# Nanobody substitutions against barrier-to-autointegration factor

The target is barrier-to-autointegration factor from Bdelloidea: MSSTTSQKFRDFTSEPLKDKQLNEVPGLGPKLASNLEQSGITKAYELLGIYLTLLKNKEYFELWIRDNAGANRHQAKQCADSIDAFCSQFL

The starting nanobody, numbered sequentially along the chain: QVQLQESGGGLEQAGDSLRLSCAASGLDASNYHSGWFRQAPGKEREFVAYIAKYSGSTYYTNSVKGRFTISRDNAKNTVYLQMNSLKPEDTAVYYCARAEIIGPDLREEDFDYWGQGTQVTVSS

All structures and outcomes here come from computational prediction, and none has been measured in an assay.

1. N31I+Y54F+P104K is predicted to impair binding relative to the starting design, our reference. In that design, Y54 in CDR2 lies against target N35, N68, A69 and G70, P104 in CDR3 meets target L54 and Y60, and N31 in CDR1 grazes target Q38. The variant has no reliable pose, so we cannot tell whether the lost hydroxyl, the charge beside hydrophobic residues or the isoleucine matters most.

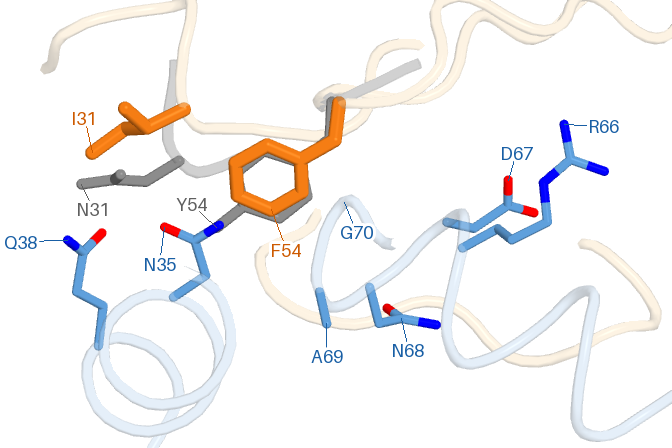
Y54F and N31I near target N35, Q38 and R66 to G70, with old side chains gray, new ones orange and target residues blue. Only one of the repeated predictions is pictured each time, with dashes for its possible hydrogen bonds; the text goes by what most predictions agree on, which may be fewer bonds.

2. Y54G+Y59F+I102L is predicted to be damaging, and the complex is no longer well defined. Binder Y59 has no consistent contact to lose, and I102 hydrogen-bonds to target N68 through its backbone, which leucine could also do. Removing the whole ring at position 54 is the likeliest cause.

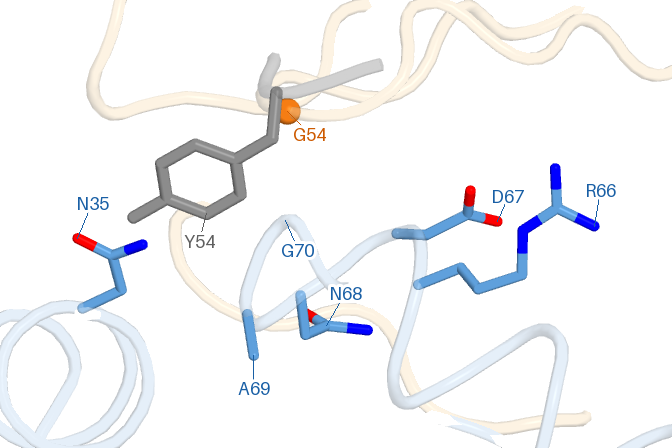
Y54G beside target N35 and R66 to G70.

3. With A52Y+E100Q+I102Q, binding is predicted to suffer. In the reference, A52 just reaches target D67, and E100 brushes target Q38, S39 and N68. Tyrosine may crowd the first site, while glutamine makes position 102 polar, but there is no dependable pose in which to check either idea.

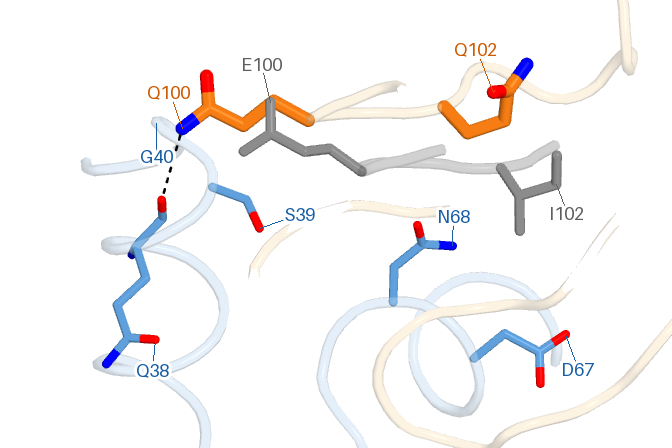
E100Q and I102Q with target Q38 to G40, D67 and N68.

4. Y50F+Y54L+P104I is predicted to be damaging, and its placement is uncertain. Binder Y50 loses its hydroxyl near target D67, position 54 loses its flat ring, and position 104 loses proline's backbone constraint. All the replacements are hydrophobic, which suggests that hydrophobicity alone does not secure this interface.

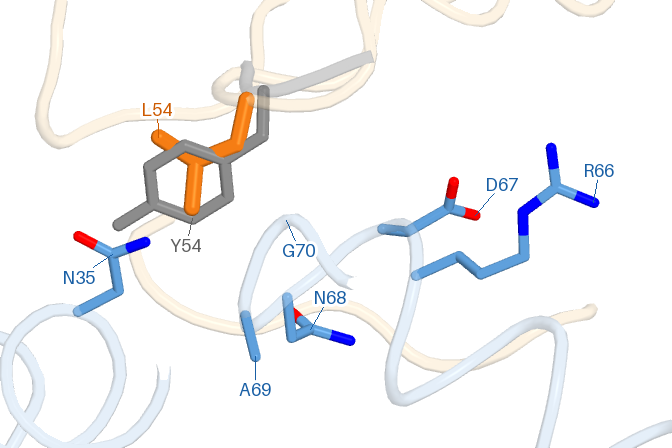
Y54L next to target N35 and R66 to G70.

5. A52L+K53Y+Y54K, all in CDR2, is predicted to impair binding, with no settled complex. The loop gives up both the lysine that hydrogen-bonds to target S39 and the ring lying over target A69 and G70. Moving each chemistry along by one position apparently fails to replace them, though the added bulk at 52 could also contribute.

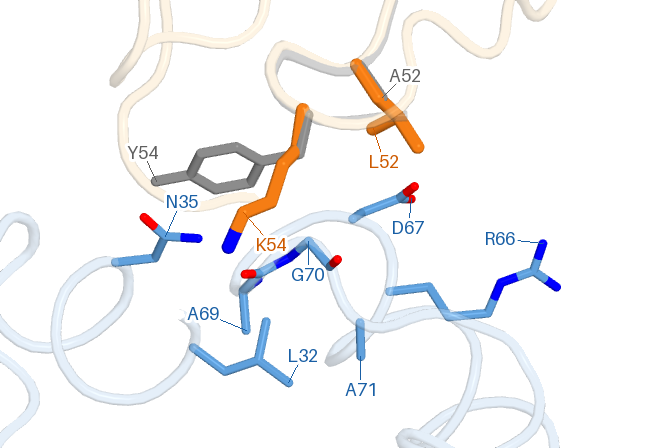
Y54K and A52L, laid onto the reference pose, near target N35, R66, D67 and A69 to A71.

6. The H33Y+K53N+I102P variant is predicted to be damaging and cannot be placed with confidence. In the reference, H33 in CDR1 rests on target D67 and hydrogen-bonds to target N68. Tyrosine may be too large there, asparagine at 53 may fall short of target S39, and proline at 102 removes the backbone NH and restricts the loop.

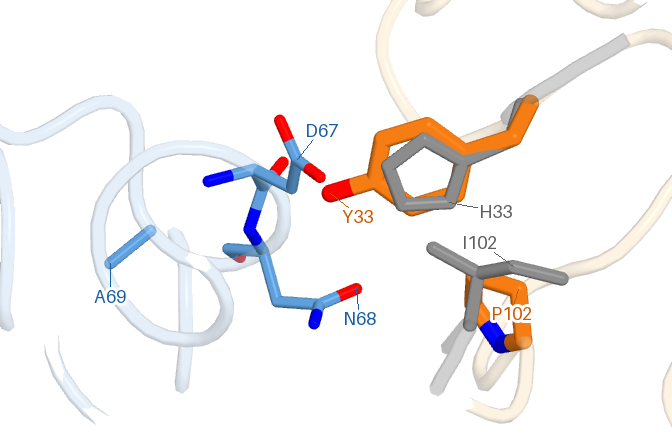
H33Y and I102P, laid onto the reference pose, with target D67 to A69.

7. A52W+Y54N+I102T is predicted to impair binding, again without a trustworthy pose. Tryptophan asks for much more room beside target D67 than alanine does, while asparagine covers far less surface than the tyrosine it replaces. Either could disturb CDR2, and the threonine's effect cannot be separated from theirs.

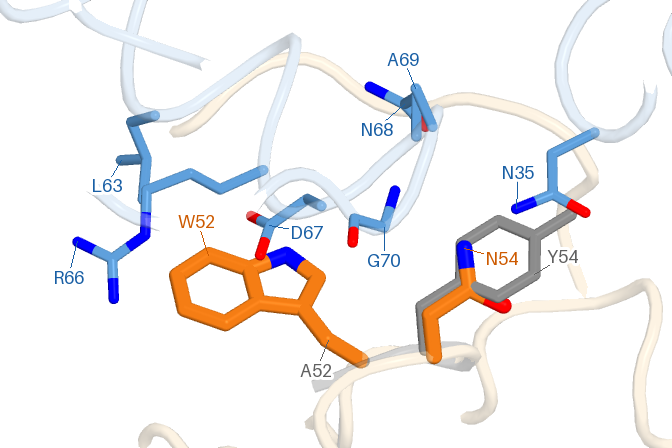
Y54N and A52W, laid onto the reference pose, near target N35, L63 and R66 to G70.

8. For A29S+Y54N+I102V, the predicted effect is damaging and the binding mode unresolved. Binder A29 makes no regular contact, and valine is a conservative replacement at a position that bonds through its backbone. Suspicion therefore falls on Y54N, which appears here without a bulky neighbor at 52.

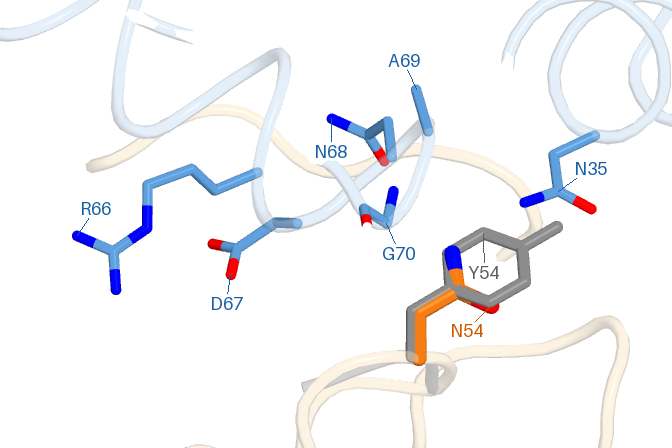
Y54N, laid onto the reference pose, with target N35 and R66 to G70.

9. K53F+Y54L+S55M is predicted to be damaging, leaving no convincing complex. Phenylalanine cannot reproduce the lysine's hydrogen bond to target S39, and leucine lacks the tyrosine's flat face. Binder S55 has no stable contact to lose, but an entirely nonpolar stretch seems poorly matched to the polar surface opposite.

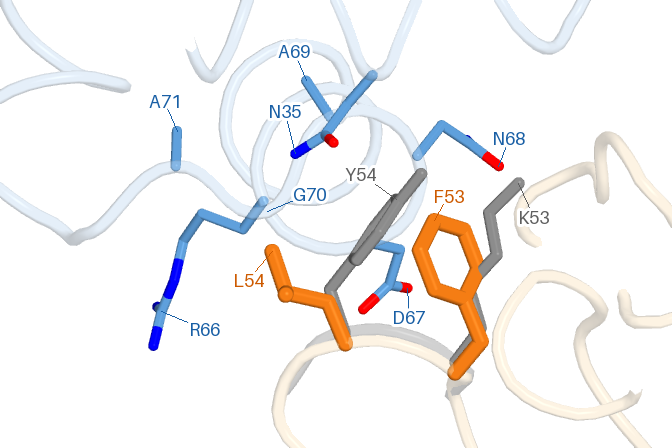
Y54L and K53F, laid onto the reference pose, near target N35 and R66 to A71.

10. I101L+I102L+G103L, in CDR3, is predicted to improve binding and becomes the reference. L101 keeps the contacts with target S39, I41, W64 and N68. The backbone of L102 now bonds to target W64 as well as N68, and L103 lightly touches target I50 and W64, where glycine offered nothing. Elsewhere, Y54 gains a hydrogen bond to target N35, and A52 and Y54 settle against target D67 as H33 leaves it. Better filling of the hydrophobic patch may reseat the whole nanobody.

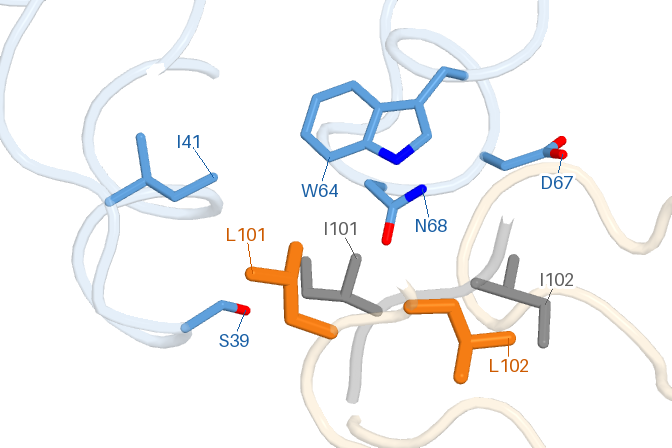
I101L and I102L with target S39, I41, W64, D67 and N68.

11. S55I+L101F+L103Q is predicted to impair binding. In the current reference, S55 hydrogen-bonds to target D67; isoleucine cannot, and leans on target R66 instead. F101 retains target S39, I41 and W64 but loses N68, and Q103 brings a polar group to the edge of target I50 and W64. New contacts from S57 to target D67 and Y59 to target L63 evidently do not compensate.

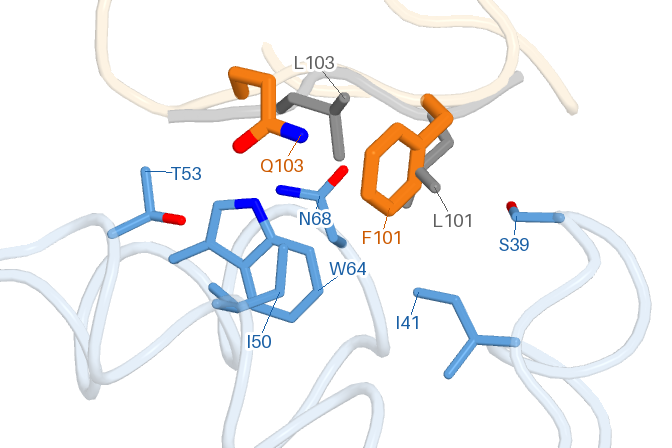
L101F and L103Q among target S39, I41, I50, T53, W64 and N68.

12. Y54D+Y59H+L101V is predicted to be severely damaging, with no reliable pose. Aspartate replaces the ring with a negative charge near target D67. Binder Y59, which in this reference hydrogen-bonds to that same aspartate, is also lost, and valine has less reach toward target I41 and W64. All could contribute.

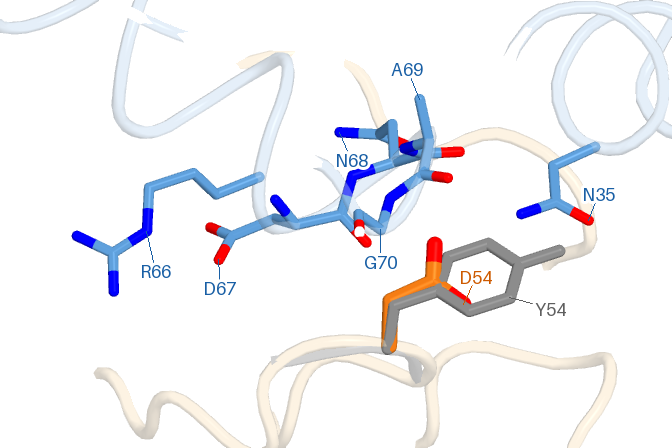
Y54D, laid onto the reference pose, beside target N35 and R66 to G70.

13. Y54F+Y59L+L101F is predicted to impair binding greatly, and the complex becomes ill defined. A variant carrying F101 has already held a pose, so the tyrosines are the stronger suspects. Their hydroxyls probably supply the hydrogen bonds to target N35 and D67, and neither replacement has one.

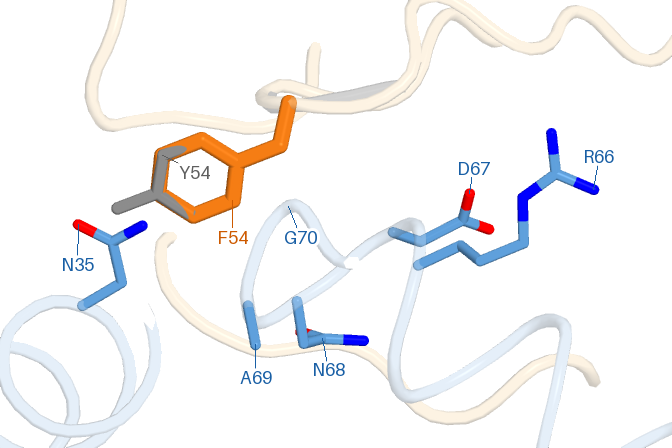
Y54F with target N35 and R66 to G70.

14. H33N+S57R+L102V is predicted to be advantageous and is carried forward as the reference. Where serine only skimmed target D67, R57 in CDR2 forms a salt bridge with it and lies along target L63. N33 preserves the hydrogen bond to target N68, as does the V102 backbone, although the bond to target W64 goes. K53 gains packing on target N68, while Y59 lets go of target D67 and S55 keeps only its hydrogen bond there. The salt bridge is a plausible source of the gain, but is not tested alone.

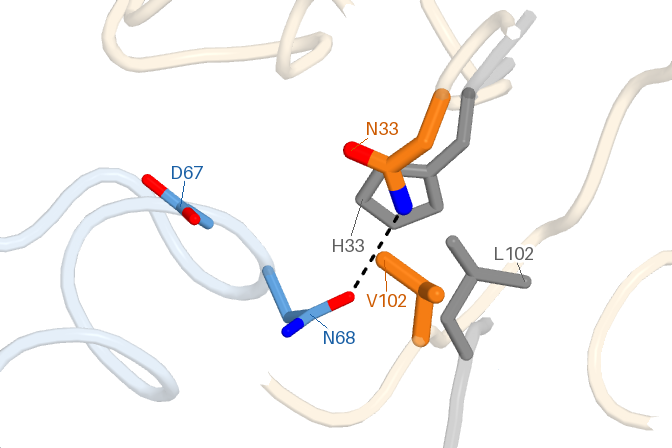
H33N and L102V beside target D67 and N68.

15. Y54N+R57S+E100A is predicted to be highly damaging. It removes the ring spanning target N35 and D67 to G70, the arginine paired with target D67, and the glutamate now resting on target S39. No dependable pose survives, consistent with losing several supports at once.

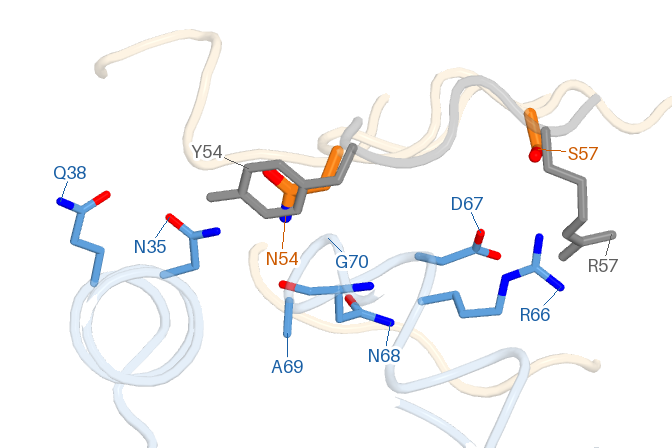
Y54N and R57S near target N35, Q38 and R66 to G70.

16. With Y50W+Y54I+R57Y, binding is predicted to be sharply impaired, and the placement is uncertain. Tyrosine at 57 cannot form the salt bridge, and branched isoleucine at 54 offers neither ring nor hydroxyl. Tryptophan at 50 may also crowd target D67.

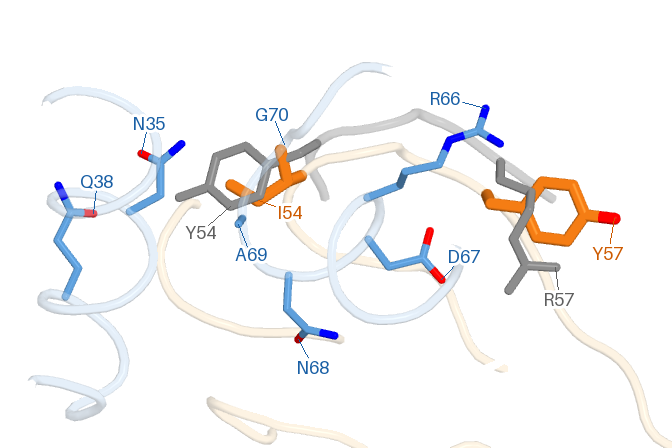
Y54I and R57Y near target N35, Q38 and R66 to G70.

17. N33H+S55E+V102W is predicted to be severely damaging. Yet H33 packs against target D67 and N68, and W102 adds packing on target L63 and W64 and a backbone bond to the latter. The visible loss is at 55, where glutamate abandons the hydrogen bond to target D67 and only grazes target R66, A71 and N72. Charge repulsion or strain from the tryptophan is possible, but the contacts do not explain so large a drop.

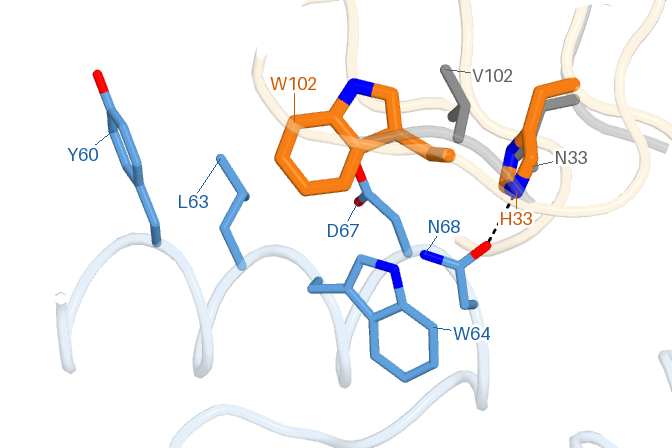
V102W and N33H with target Y60, L63, W64, D67 and N68.

18. A29S+N31R+S55D is predicted to improve binding, making it the new reference. R31 hydrogen-bonds to target Q38, which the shorter asparagine hardly reached, while S29 stays out of contact. D55 trades the hydrogen bond to target D67 for a salt bridge with target R66, but sits close to D67's like charge. Y50 gains packing on target D67, V102 gains a backbone bond to target W64, and K53 loses its bond to target S39. The net gain need not mean that every substitution helps.

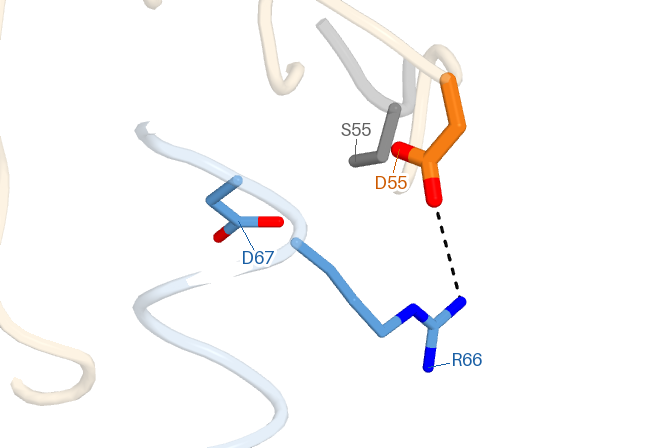
S55D beside target R66 and D67.

19. D55S+E100L+L106Y is predicted to be advantageous and is retained. S55 gives up the salt bridge, but removes the like-charge pairing and restores the hydrogen bond to target D67. L100 rests on target S39 as glutamate did, now without a charge, and Y106 makes no persistent contact. K53 recovers its bond to target S39, and Y54 gains packing and a backbone-to-backbone bond with target D67, while V102 loses its bond to target W64. Shedding negative charge may let CDR2 sit more closely.

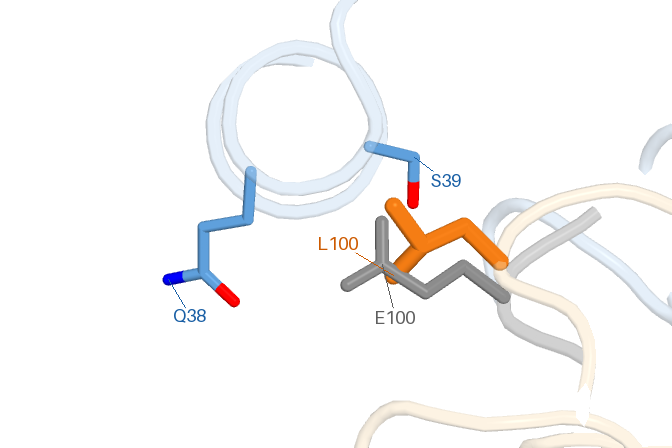
E100L beside target Q38 and S39.

Variant 19 is the best design overall, with a confidently modelled interface and much better predicted binding than the start. Its sequence is: QVQLQESGGGLEQAGDSLRLSCAASGLDSSRYNSGWFRQAPGKEREFVAYIAKYSGRTYYTNSVKGRFTISRDNAKNTVYLQMNSLKPEDTAVYYCARALLVLPDYREEDFDYWGQGTQVTVSS

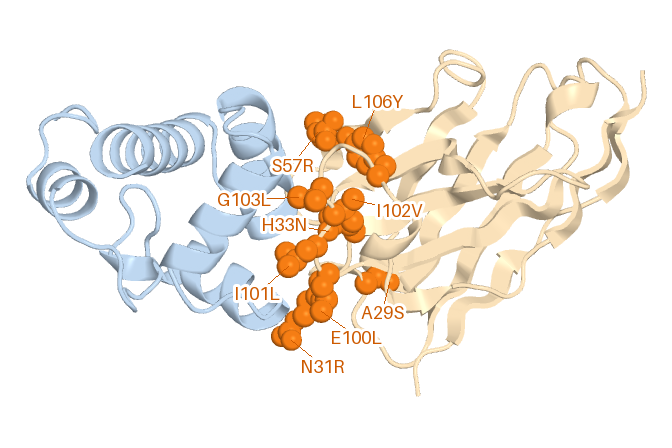
The final complex, with the target pale blue, the binder pale orange and side chains that differ from the start as orange spheres.

The predictions favor a polar grip around target D67 and N68. Binder Y50 and S55 hydrogen-bond to target D67, R57 pairs with its charge, and a small A52 fits against it. Binder N33 and the backbone at 102 bond to target N68, while K53 reaches target S39. Tyrosine looks especially worth keeping at 54, where it covers target D67 to G70 and bonds to target N35. Every variant replacing it loses a reliable pose, although each carries other substitutions too.

In CDR3, the predictions favor medium-sized aliphatic residues: L100 and L101 at target S39, with L101 also on I41, valine or leucine at 102, L103 on target I50 and L54, and P104 on target L54 and Y60. They argue against bulk at binder position 52, large aromatics at 101 or 102, a wholly nonpolar stretch at 53 to 55, and probably acidic residues close to target D67. These preferences are all inferred from combined substitutions.